# Editing a minibinder against 2-C-methyl-D-erythritol 4-phosphate cytidylyltransferase

A tyrosine on one of the target's helices stands out at this site, meeting the starting binder through packing and through hydrogen bonds to both backbone and side chain. Beside it runs a strand with accessible backbone, and beyond lie loops rich in polar and charged residues. The target is 2-C-methyl-D-erythritol 4-phosphate cytidylyltransferase from Chloroflexota, and the binder is an 84-residue minibinder that faces it with its second and third helices.

Target sequence: MYMTISAVIVAAGKSSRMDGANKIFSELNGESVLSYSLKVFTQRDIFQEIALVVSEFDYDKTCEYLKRFEEHNILLVTGGPRRQDSVKKGLDSLTKTSFVAIHDAARPCVSKEIIDQGIKVVSEYGSAIPVIPITSTIKLVDESGFILNTLDRNNLFEAQTPQFFNYEMIMKIHKNIVDSCTDDANMAELSGKDIKTFDGHPSNIKITSKSDLILAERFLEGQ

Starting binder sequence: MAREVLRYVREGDFDRAWALAMKLHRKAGAIIFSSKPLNEAYQRIMRRIMDAIVAEDREEAARLLESEEFRRLQEAVEEYARSQ

Predicted structure:
Amino acid sequence: MYMTISAVIVAAGKSSRMDGANKIFSELNGESVLSYSLKVFTQRDIFQEIALVVSEFDYDKTCEYLKRFEEHNILLVTGGPRRQDSVKKGLDSLTKTSFVAIHDAARPCVSKEIIDQGIKVVSEYGSAIPVIPITSTIKLVDESGFILNTLDRNNLFEAQTPQFFNYEMIMKIHKNIVDSCTDDANMAELSGKDIKTFDGHPSNIKITSKSDLILAERFLEGQ
Amino acid sequence: MAREVLRYVREGDFDRAWALAMKLHRKAGAIIFSSKPLNEAYQRIMRRIMDAIVAEDREEAARLLESEEFRRLQEAVEEYARSQ
Repeated sequence: MYMTISAVIVAAGKSSRMDGANKIFSELNGESVLSYSLKVFTQRDIFQEIALVVSEFDYDKTCEYLKRFEEHNILLVTGGPRRQDSVKKGLDSLTKTSFVAIHDAARPCVSKEIIDQGIKVVSEYGSAIPVIPITSTIKLVDESGFILNTLDRNNLFEAQTPQFFNYEMIMKIHKNIVDSCTDDANMAELSGKDIKTFDGHPSNIKITSKSDLILAERFLEGQ
Repeated sequence: MAREVLRYVREGDFDRAWALAMKLHRKAGAIIFSSKPLNEAYQRIMRRIMDAIVAEDREEAARLLESEEFRRLQEAVEEYARSQ
């Protein structure tokens, strides 16, 4: 069987809102955040299927944006109450595949290089998580707000997306874990899997505020 | 295009059956995504068909491609396309 890969792009959830609207519809240089996040996957023939997971509230508006794509290998899927539920809905919509990339739609600046490296690493190790080093001092703080200590930031990294996995493995993990997790790598860690990292990039930011839109525009111009 | 997928399945040419089934799935999806119930029903049947093709299960793939459910969904896609 050929090595195959599909993608799940997550755009659901209340935390995706900015000024009352889903930030995936915000514009960068005249195109939506959503458009940039989709293009990095649709412009590559290697992705067999792309599941775009949106909330029920955003479904109709997403349809308007999808009409602008001439290639329609996008499966539009309704998400669930938690990010991990939305990911599971996306995974369930895919036909069988060797690997899957799971990506936050709010990261429009992800590069072709990160995608290529993720595919290479997942093919070798069964998982591939882009990370960047922590540069700020990290304090451990108690429930009352007092500093307990400063963590040694050597070997501390910030996780990004896309996160790449063996498809059958991540499917089983999402089926079996009911506890809330921060990302798909966290779910795999709790299942006892060895999870491989690779170098992310500081430009691969998650849009959380209007100032992030300005930064994202500059990063996309340098691509 | 559906009839050709069935022909490839019956001939045991699962590589061509899969490629054409994926093309059929994409073409229908581009039309029906604005109808949530039709989109969801079509995704479910196509996943079953595609999984049967990947498994090289000639009998199950042919059964699904010849099913009343699939025929009705193909007709619904065509009717939806004309209404746009």

All structures and outcomes here are computed predictions rather than measurements, and real binding may differ.

## Trial 1: Arg47Lys

Binder Arg47, on helix 3, hydrogen bonds to the backbone of target Asp92 and Leu94. Introducing Arg47Lys is predicted to raise binding, and the edit is carried forward. Lysine keeps the bond to Leu94 and rests against Asp92. The positive charge is preserved, so the gain may come from a slimmer tip that fits this stretch of backbone more easily.

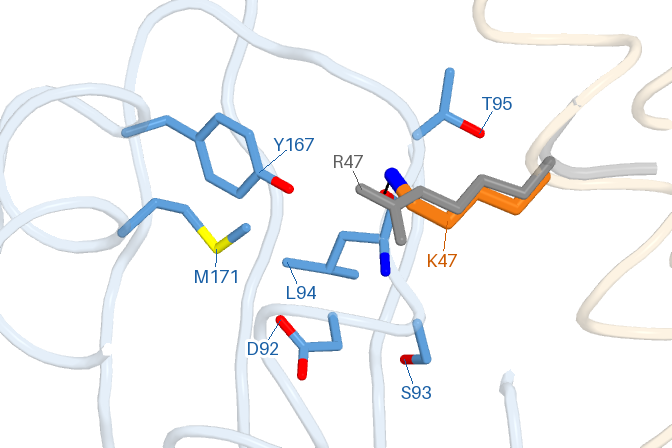
Arg47Lys is shown with the old side chain in gray, the new one in orange and target residues, including Asp92, Ser93 and Leu94, in blue. The close-ups each come from a single predicted structure, whose polar contacts are dashed; the text counts only contacts that most of the models share.

## Trial 2: Asp51Asn

Binder Asp51, a turn further along helix 3, lies against target Lys96 and hydrogen bonds to its backbone. The Asp51Asn variant is expected to engage the target less strongly than the running best does, and is set aside. Asparagine keeps the backbone bond and touches target Thr95, while binder Lys47 shifts its hydrogen bond from target Leu94 to Asp92. Since the shape changes little, losing a negative charge near Lys96 is a plausible cause.

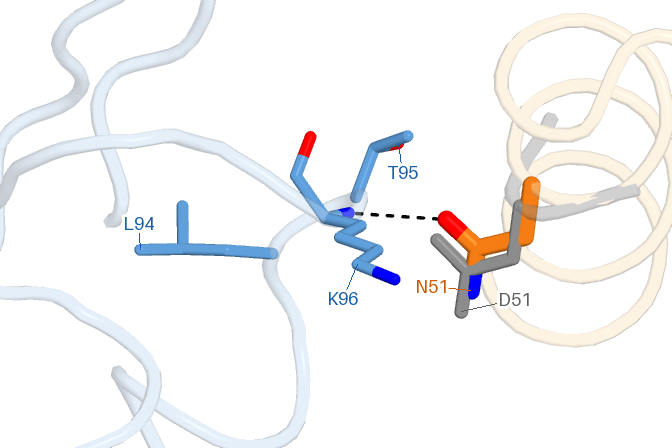
Asp51Asn is drawn with target Leu94, Thr95 and Lys96.

## Trial 3: Asp51Tyr

A large aromatic side chain replaces binder Asp51, the partner of the target's Lys96 backbone. Predicted binding after Asp51Tyr is far worse than that of the running best, so aspartate stays. The variant cannot be placed reliably on the target, which leaves its contacts unknown. Added bulk and lost charge could both contribute.

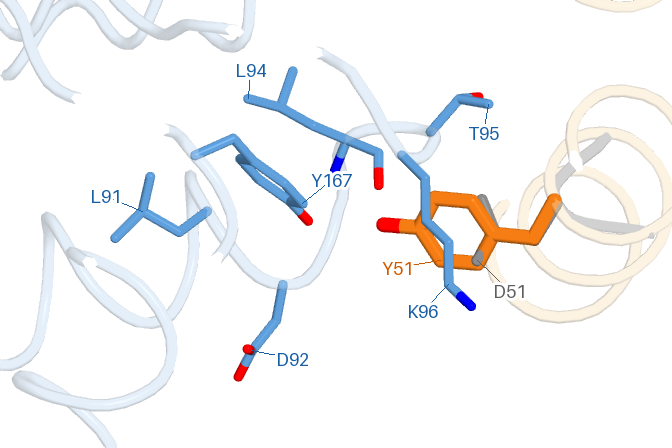
The Asp51Tyr variant is laid onto the earlier design's pose, near target Leu94, Thr95, Lys96 and Tyr167.

## Trial 4: Phe33Pro

Binder Phe33, on helix 2, sits against target Leu66 and Leu76, and its backbone hydrogen bonds to target Tyr59. Introducing Phe33Pro is predicted to lower binding sharply, and the edit is dropped. No dependable arrangement of the complex emerges. Proline lacks a backbone amide hydrogen and tends to distort helices, so it may disturb the approach to Tyr59 as well as removing the ring that meets the leucines.

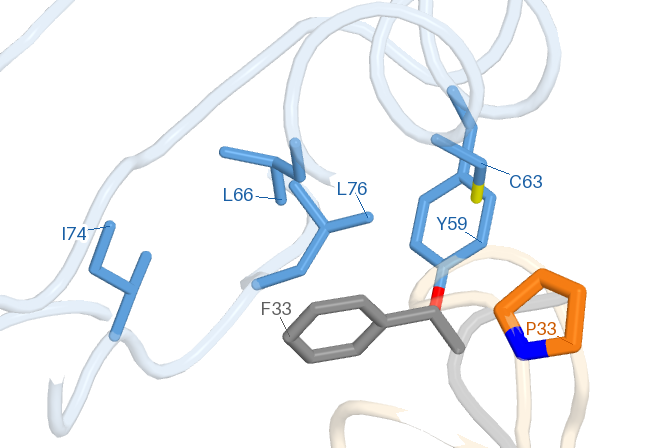
The Phe33Pro variant is laid onto the earlier design's pose, beside target Tyr59, Leu66 and Leu76.

## Trial 5: Arg26Lys

Binder Arg26, on helix 2, lies along the target loop at Glu70, Glu71 and His72. The Arg26Lys variant is modelled to engage the target about as strongly as the running best does, and arginine is retained. Lysine touches target Asn73 instead, and binder Met22 picks up target Gln48. A flexible positive side chain near this acidic loop may matter more than exactly which residues it touches.

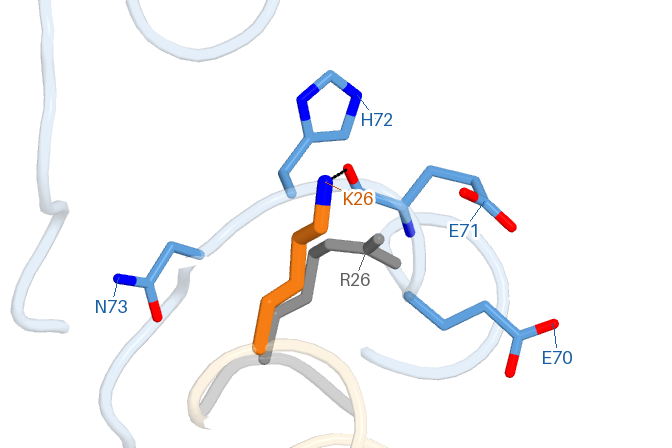
Arg26Lys appears with target Glu70, Glu71, His72 and Asn73.

## Trial 6: Met50Gln

Binder Met50, on helix 3, rests on target Thr95. Computed binding after Met50Gln is worse than that of the running best, so the edit is left behind. Glutamine still touches Thr95 and forms hydrogen bonds to it and to target Glu49. A neutral amide must give up water to make such bonds, and here they may not repay that cost.

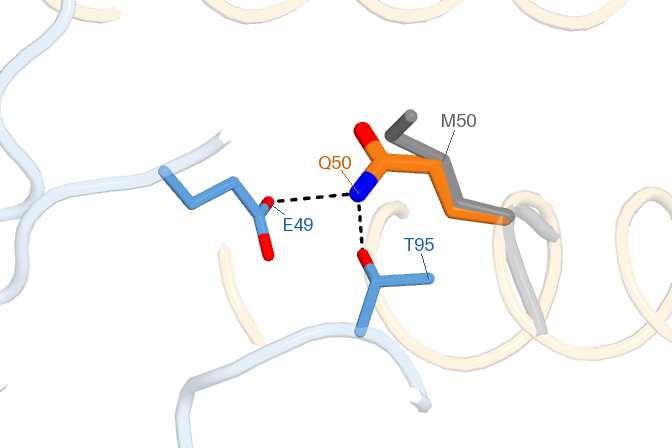
Met50Gln is shown beside target Glu49 and Thr95.

## Trial 7: Lys47Ile

Binder Lys47 touches target Asp92 and hydrogen bonds to the backbone of target Leu94. Introducing Lys47Ile is expected to lower binding greatly, and lysine stays. The variant's position on the target is uncertain. Short, branched isoleucine cannot donate a side-chain hydrogen bond, which suggests that this position needs the reach and charged tip shared by lysine and arginine.

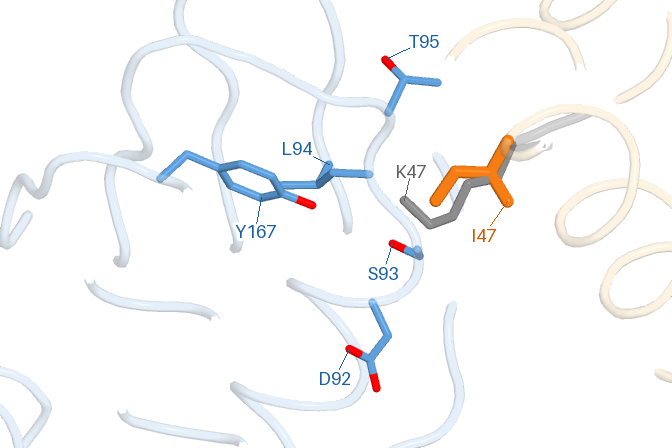
Lys47Ile is drawn with target Asp92, Ser93, Leu94 and Thr95.

## Trial 8: Asp51Gln

Binder Asp51, which bonds to the backbone of target Lys96, becomes a longer, neutral amide. The Asp51Gln variant is predicted to engage the target far less strongly than the running best does, and is not kept. It yields no trustworthy complex to inspect. Glutamine and asparagine both remove the charge, so the larger loss with glutamine hints that length matters too.

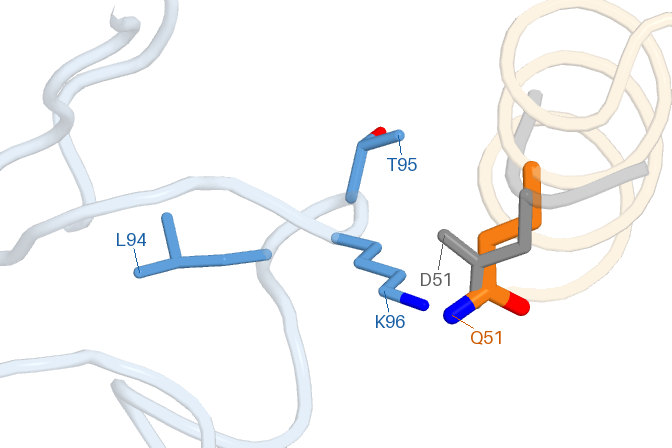
Asp51Gln appears alongside target Leu94, Thr95 and Lys96.

## Trial 9: Gln43Phe

Binder Gln43, on helix 3, hydrogen bonds to the backbone of Leu76 in the target strand. Modelled binding after Gln43Phe is far worse than that of the running best, and glutamine remains. The prediction does not settle on a reliable binding geometry. A phenyl ring cannot replace the hydrogen bond and may crowd the strand, though this trial cannot separate those effects.

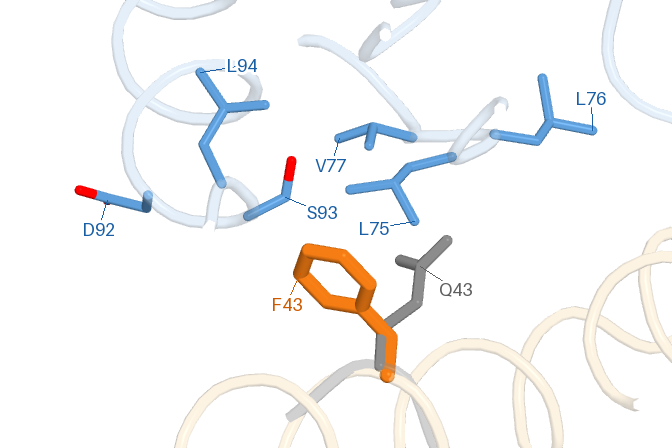
The Gln43Phe variant is superposed on the earlier design's pose, near target Leu75, Leu76 and Val77.

## Trial 10: Phe33Arg

Arginine replaces binder Phe33, whose ring meets target Leu66 and Leu76 and whose backbone bonds to target Tyr59. Introducing Phe33Arg is predicted to raise binding greatly, and this variant becomes the running best. Arginine keeps those contacts, touches target Cys63 and hydrogen bonds to the backbone of target Ile74. Binder Ala30 also comes against target Glu70. The hydrocarbon stem of arginine probably stands in for the ring on the nonpolar patch, while its tip reaches a backbone carbonyl that phenylalanine cannot use.

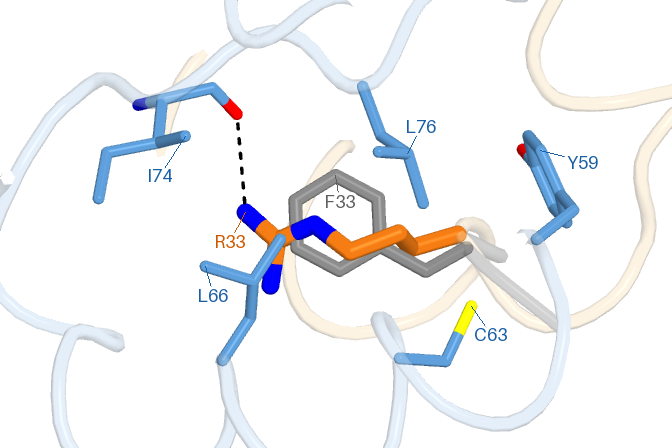
Phe33Arg is shown among target Tyr59, Cys63, Leu66, Ile74 and Leu76.

## Trial 11: Arg33Leu

Binder Arg33 now covers target Cys63, Leu66 and Leu76 and bonds to the Ile74 backbone. The Arg33Leu variant is expected to engage the target less strongly than the running best does, so arginine stays. Leucine preserves the nonpolar contacts and the backbone bond to target Tyr59, but the Ile74 bond disappears and binder His25 leaves target Leu75. This supports the inference that arginine's polar tip adds something beyond packing.

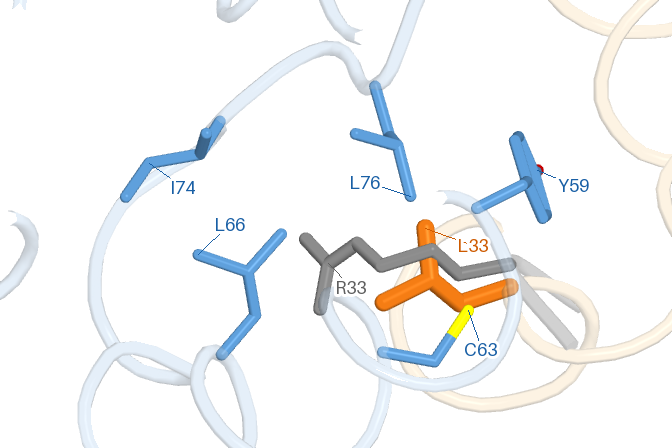
Arg33Leu is drawn with target Tyr59, Cys63, Leu66, Ile74 and Leu76.

## Trial 12: Arg26Met

In the running best, binder Arg26 hydrogen bonds to the backbone of target Glu70 and lies against Glu71, His72 and Asn73. Predicted binding after Arg26Met is far worse than that of the running best, and the edit is discarded. The complex is too uncertain for its contacts to be read. Methionine is long and flexible like lysine, which is tolerated here, so the missing charged, hydrogen-bonding tip is the likely problem.

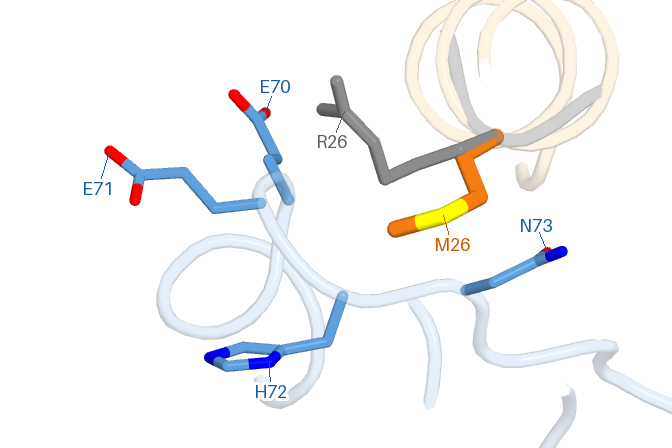
The Arg26Met variant is overlaid on the earlier design's pose, with target Glu70, Glu71, His72 and Asn73.

## Trial 13: Met22Arg

Binder Met22, on helix 2, touches target Glu49 and Asn73. Introducing Met22Arg is predicted to leave binding roughly unchanged, and methionine is retained. Arginine lies against target Gln48 and Asn73, bonding to the backbone of Gln48 and, through its own backbone, to Asn73. The Glu49 contact is lost. The new bonds may only offset that loss and the cost of taking a charged group out of water.

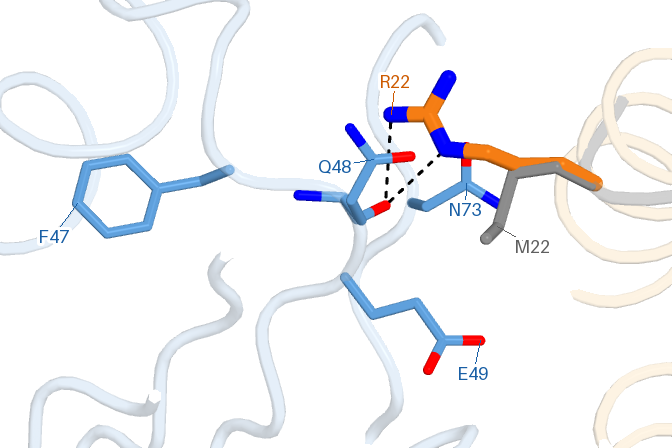
Met22Arg appears with target Phe47, Gln48, Glu49 and Asn73.

## Trial 14: Arg26Trp

A broad, rigid ring replaces binder Arg26, which follows the target loop from Glu70 to Asn73. The Arg26Trp variant is modelled to engage the target less strongly than the running best does, and is set aside. Tryptophan keeps contact with His72 and Asn73 but loses Glu71 and the bond to the Glu70 backbone. This again suggests a preference for positive charge, with the ring's surface perhaps compensating better than methionine can.

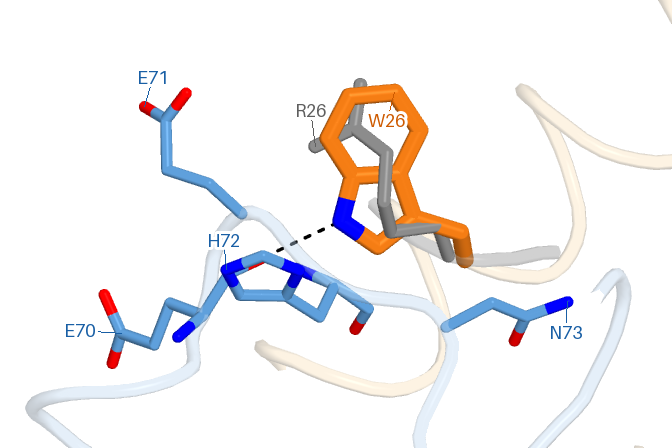
Arg26Trp is shown beside target Glu70, Glu71, His72 and Asn73.

## Trial 15: Asp51Phe

Binder Asp51 still touches target Lys96 and bonds to its backbone. Computed binding after Asp51Phe is far worse than that of the running best, so aspartate stays. The ring rests on target Thr95 and Lys96 without the hydrogen bond. Elsewhere, binder Lys47 switches its bond from target Leu94 to Asp92, binder Val54 meets target Lys96, and binder Met22 leaves target Asn73. Nonpolar contact apparently cannot replace a short acidic side chain here.

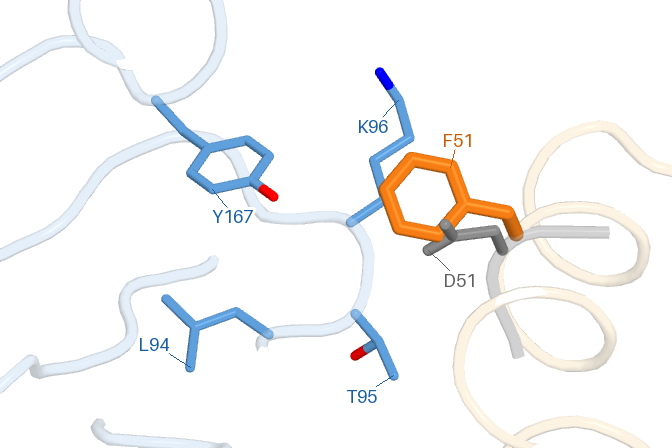
Asp51Phe is drawn with target Leu94, Thr95, Lys96 and Tyr167.

## Trial 16: Asp51Tyr

Tyrosine again replaces binder Asp51 opposite target Lys96, this time in a binder carrying Arg33. Introducing Asp51Tyr is expected to lower binding steeply, and the edit is dropped. The complex can now be interpreted: tyrosine touches target Thr95 and Lys96 but makes no backbone bond, while binder Lys47 gains a bond to the backbone of target Asp92. A large loss in both backgrounds suggests a local mismatch that Arg33 cannot offset.

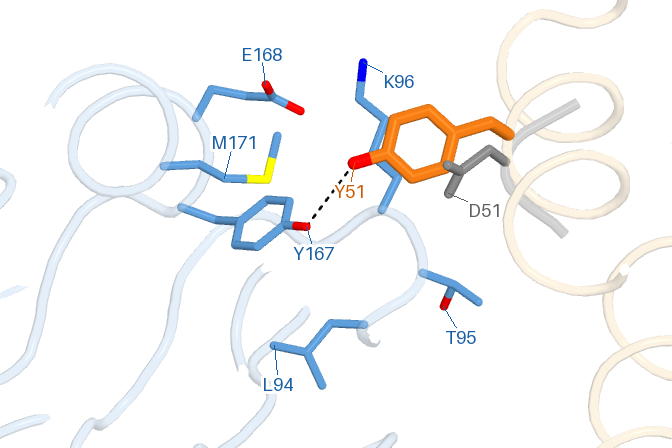
Asp51Tyr appears with target residues including Thr95, Lys96, Tyr167 and Glu168.

## Trial 17: Met50Lys

Binder Met50, against target Thr95, takes on a positively charged tip. The Met50Lys variant is predicted to engage the target more strongly than the running best does, and is carried forward. Lysine keeps the Thr95 contact and forms a salt bridge with target Glu49. Since neutral glutamine also reaches Glu49 yet fares worse than methionine, charge pairing is the likely benefit.

Other shifts may contribute. Binder Arg26 trades packing for a hydrogen bond with target Asn73, and binder Lys47 and Asp51 gain contact with target Ser93 and Thr95, respectively. Binder Trp18 leaves target Gln48, and binder His25 leaves target Leu75.

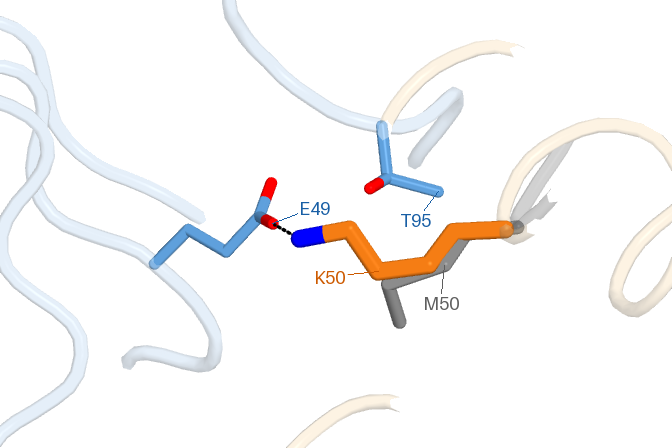
Met50Lys is shown with target Glu49 and Thr95.

## The overall best design

The best design carries Phe33Arg + Arg47Lys + Met50Lys. It is predicted to bind far better than the starting design, and its interface is modelled with confidence.

Final binder sequence: MAREVLRYVREGDFDRAWALAMKLHRKAGAIIRSSKPLNEAYQRIMKRIKDAIVAEDREEAARLLESEEFRRLQEAVEEYARSQ

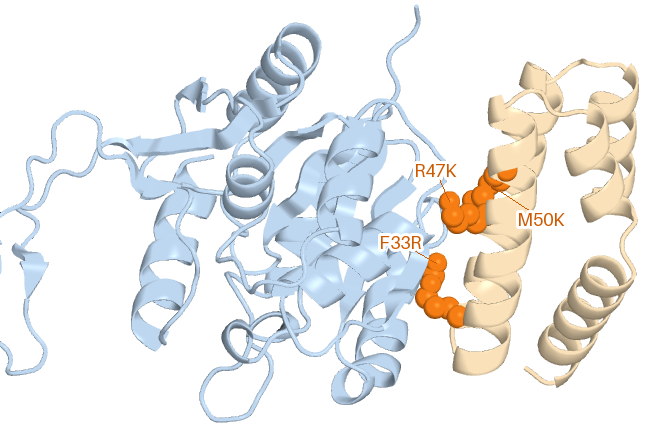
The whole final complex is shown with the target in pale blue, the binder in pale orange and the side chains that differ from the start as orange spheres.

## What this target wants from a binder

The predictions favor side chains that hydrogen bond to the target's backbone and complement nearby charges. On binder helix 2, position 33 does best with arginine, which covers the nonpolar patch at target Cys63, Leu66 and Leu76 while reaching the Ile74 backbone. Position 26 favors arginine or lysine beside the target's acidic loop, and position 22 accepts methionine or arginine.

On binder helix 3, the favored residues are glutamine at 43 for the backbone of target Leu76, lysine at 47 for that of Leu94, lysine at 50 for the charge of Glu49, and aspartate at 51 beside Lys96. Binder Lys36 pairs with target Glu56, and binder Asn39 bonds to target Tyr59 and the Leu76 backbone, but their importance is untested.

The predictions disfavor proline at 33, uncharged replacements at 26, isoleucine at 47, phenylalanine at 43, glutamine at 50, and neutral side chains at 51, especially longer or aromatic ones. Extra hydrogen bonds alone do not ensure better predicted binding, as glutamine at 50 and arginine at 22 show. The favored side chains appear to match their part of the target in both length and charge.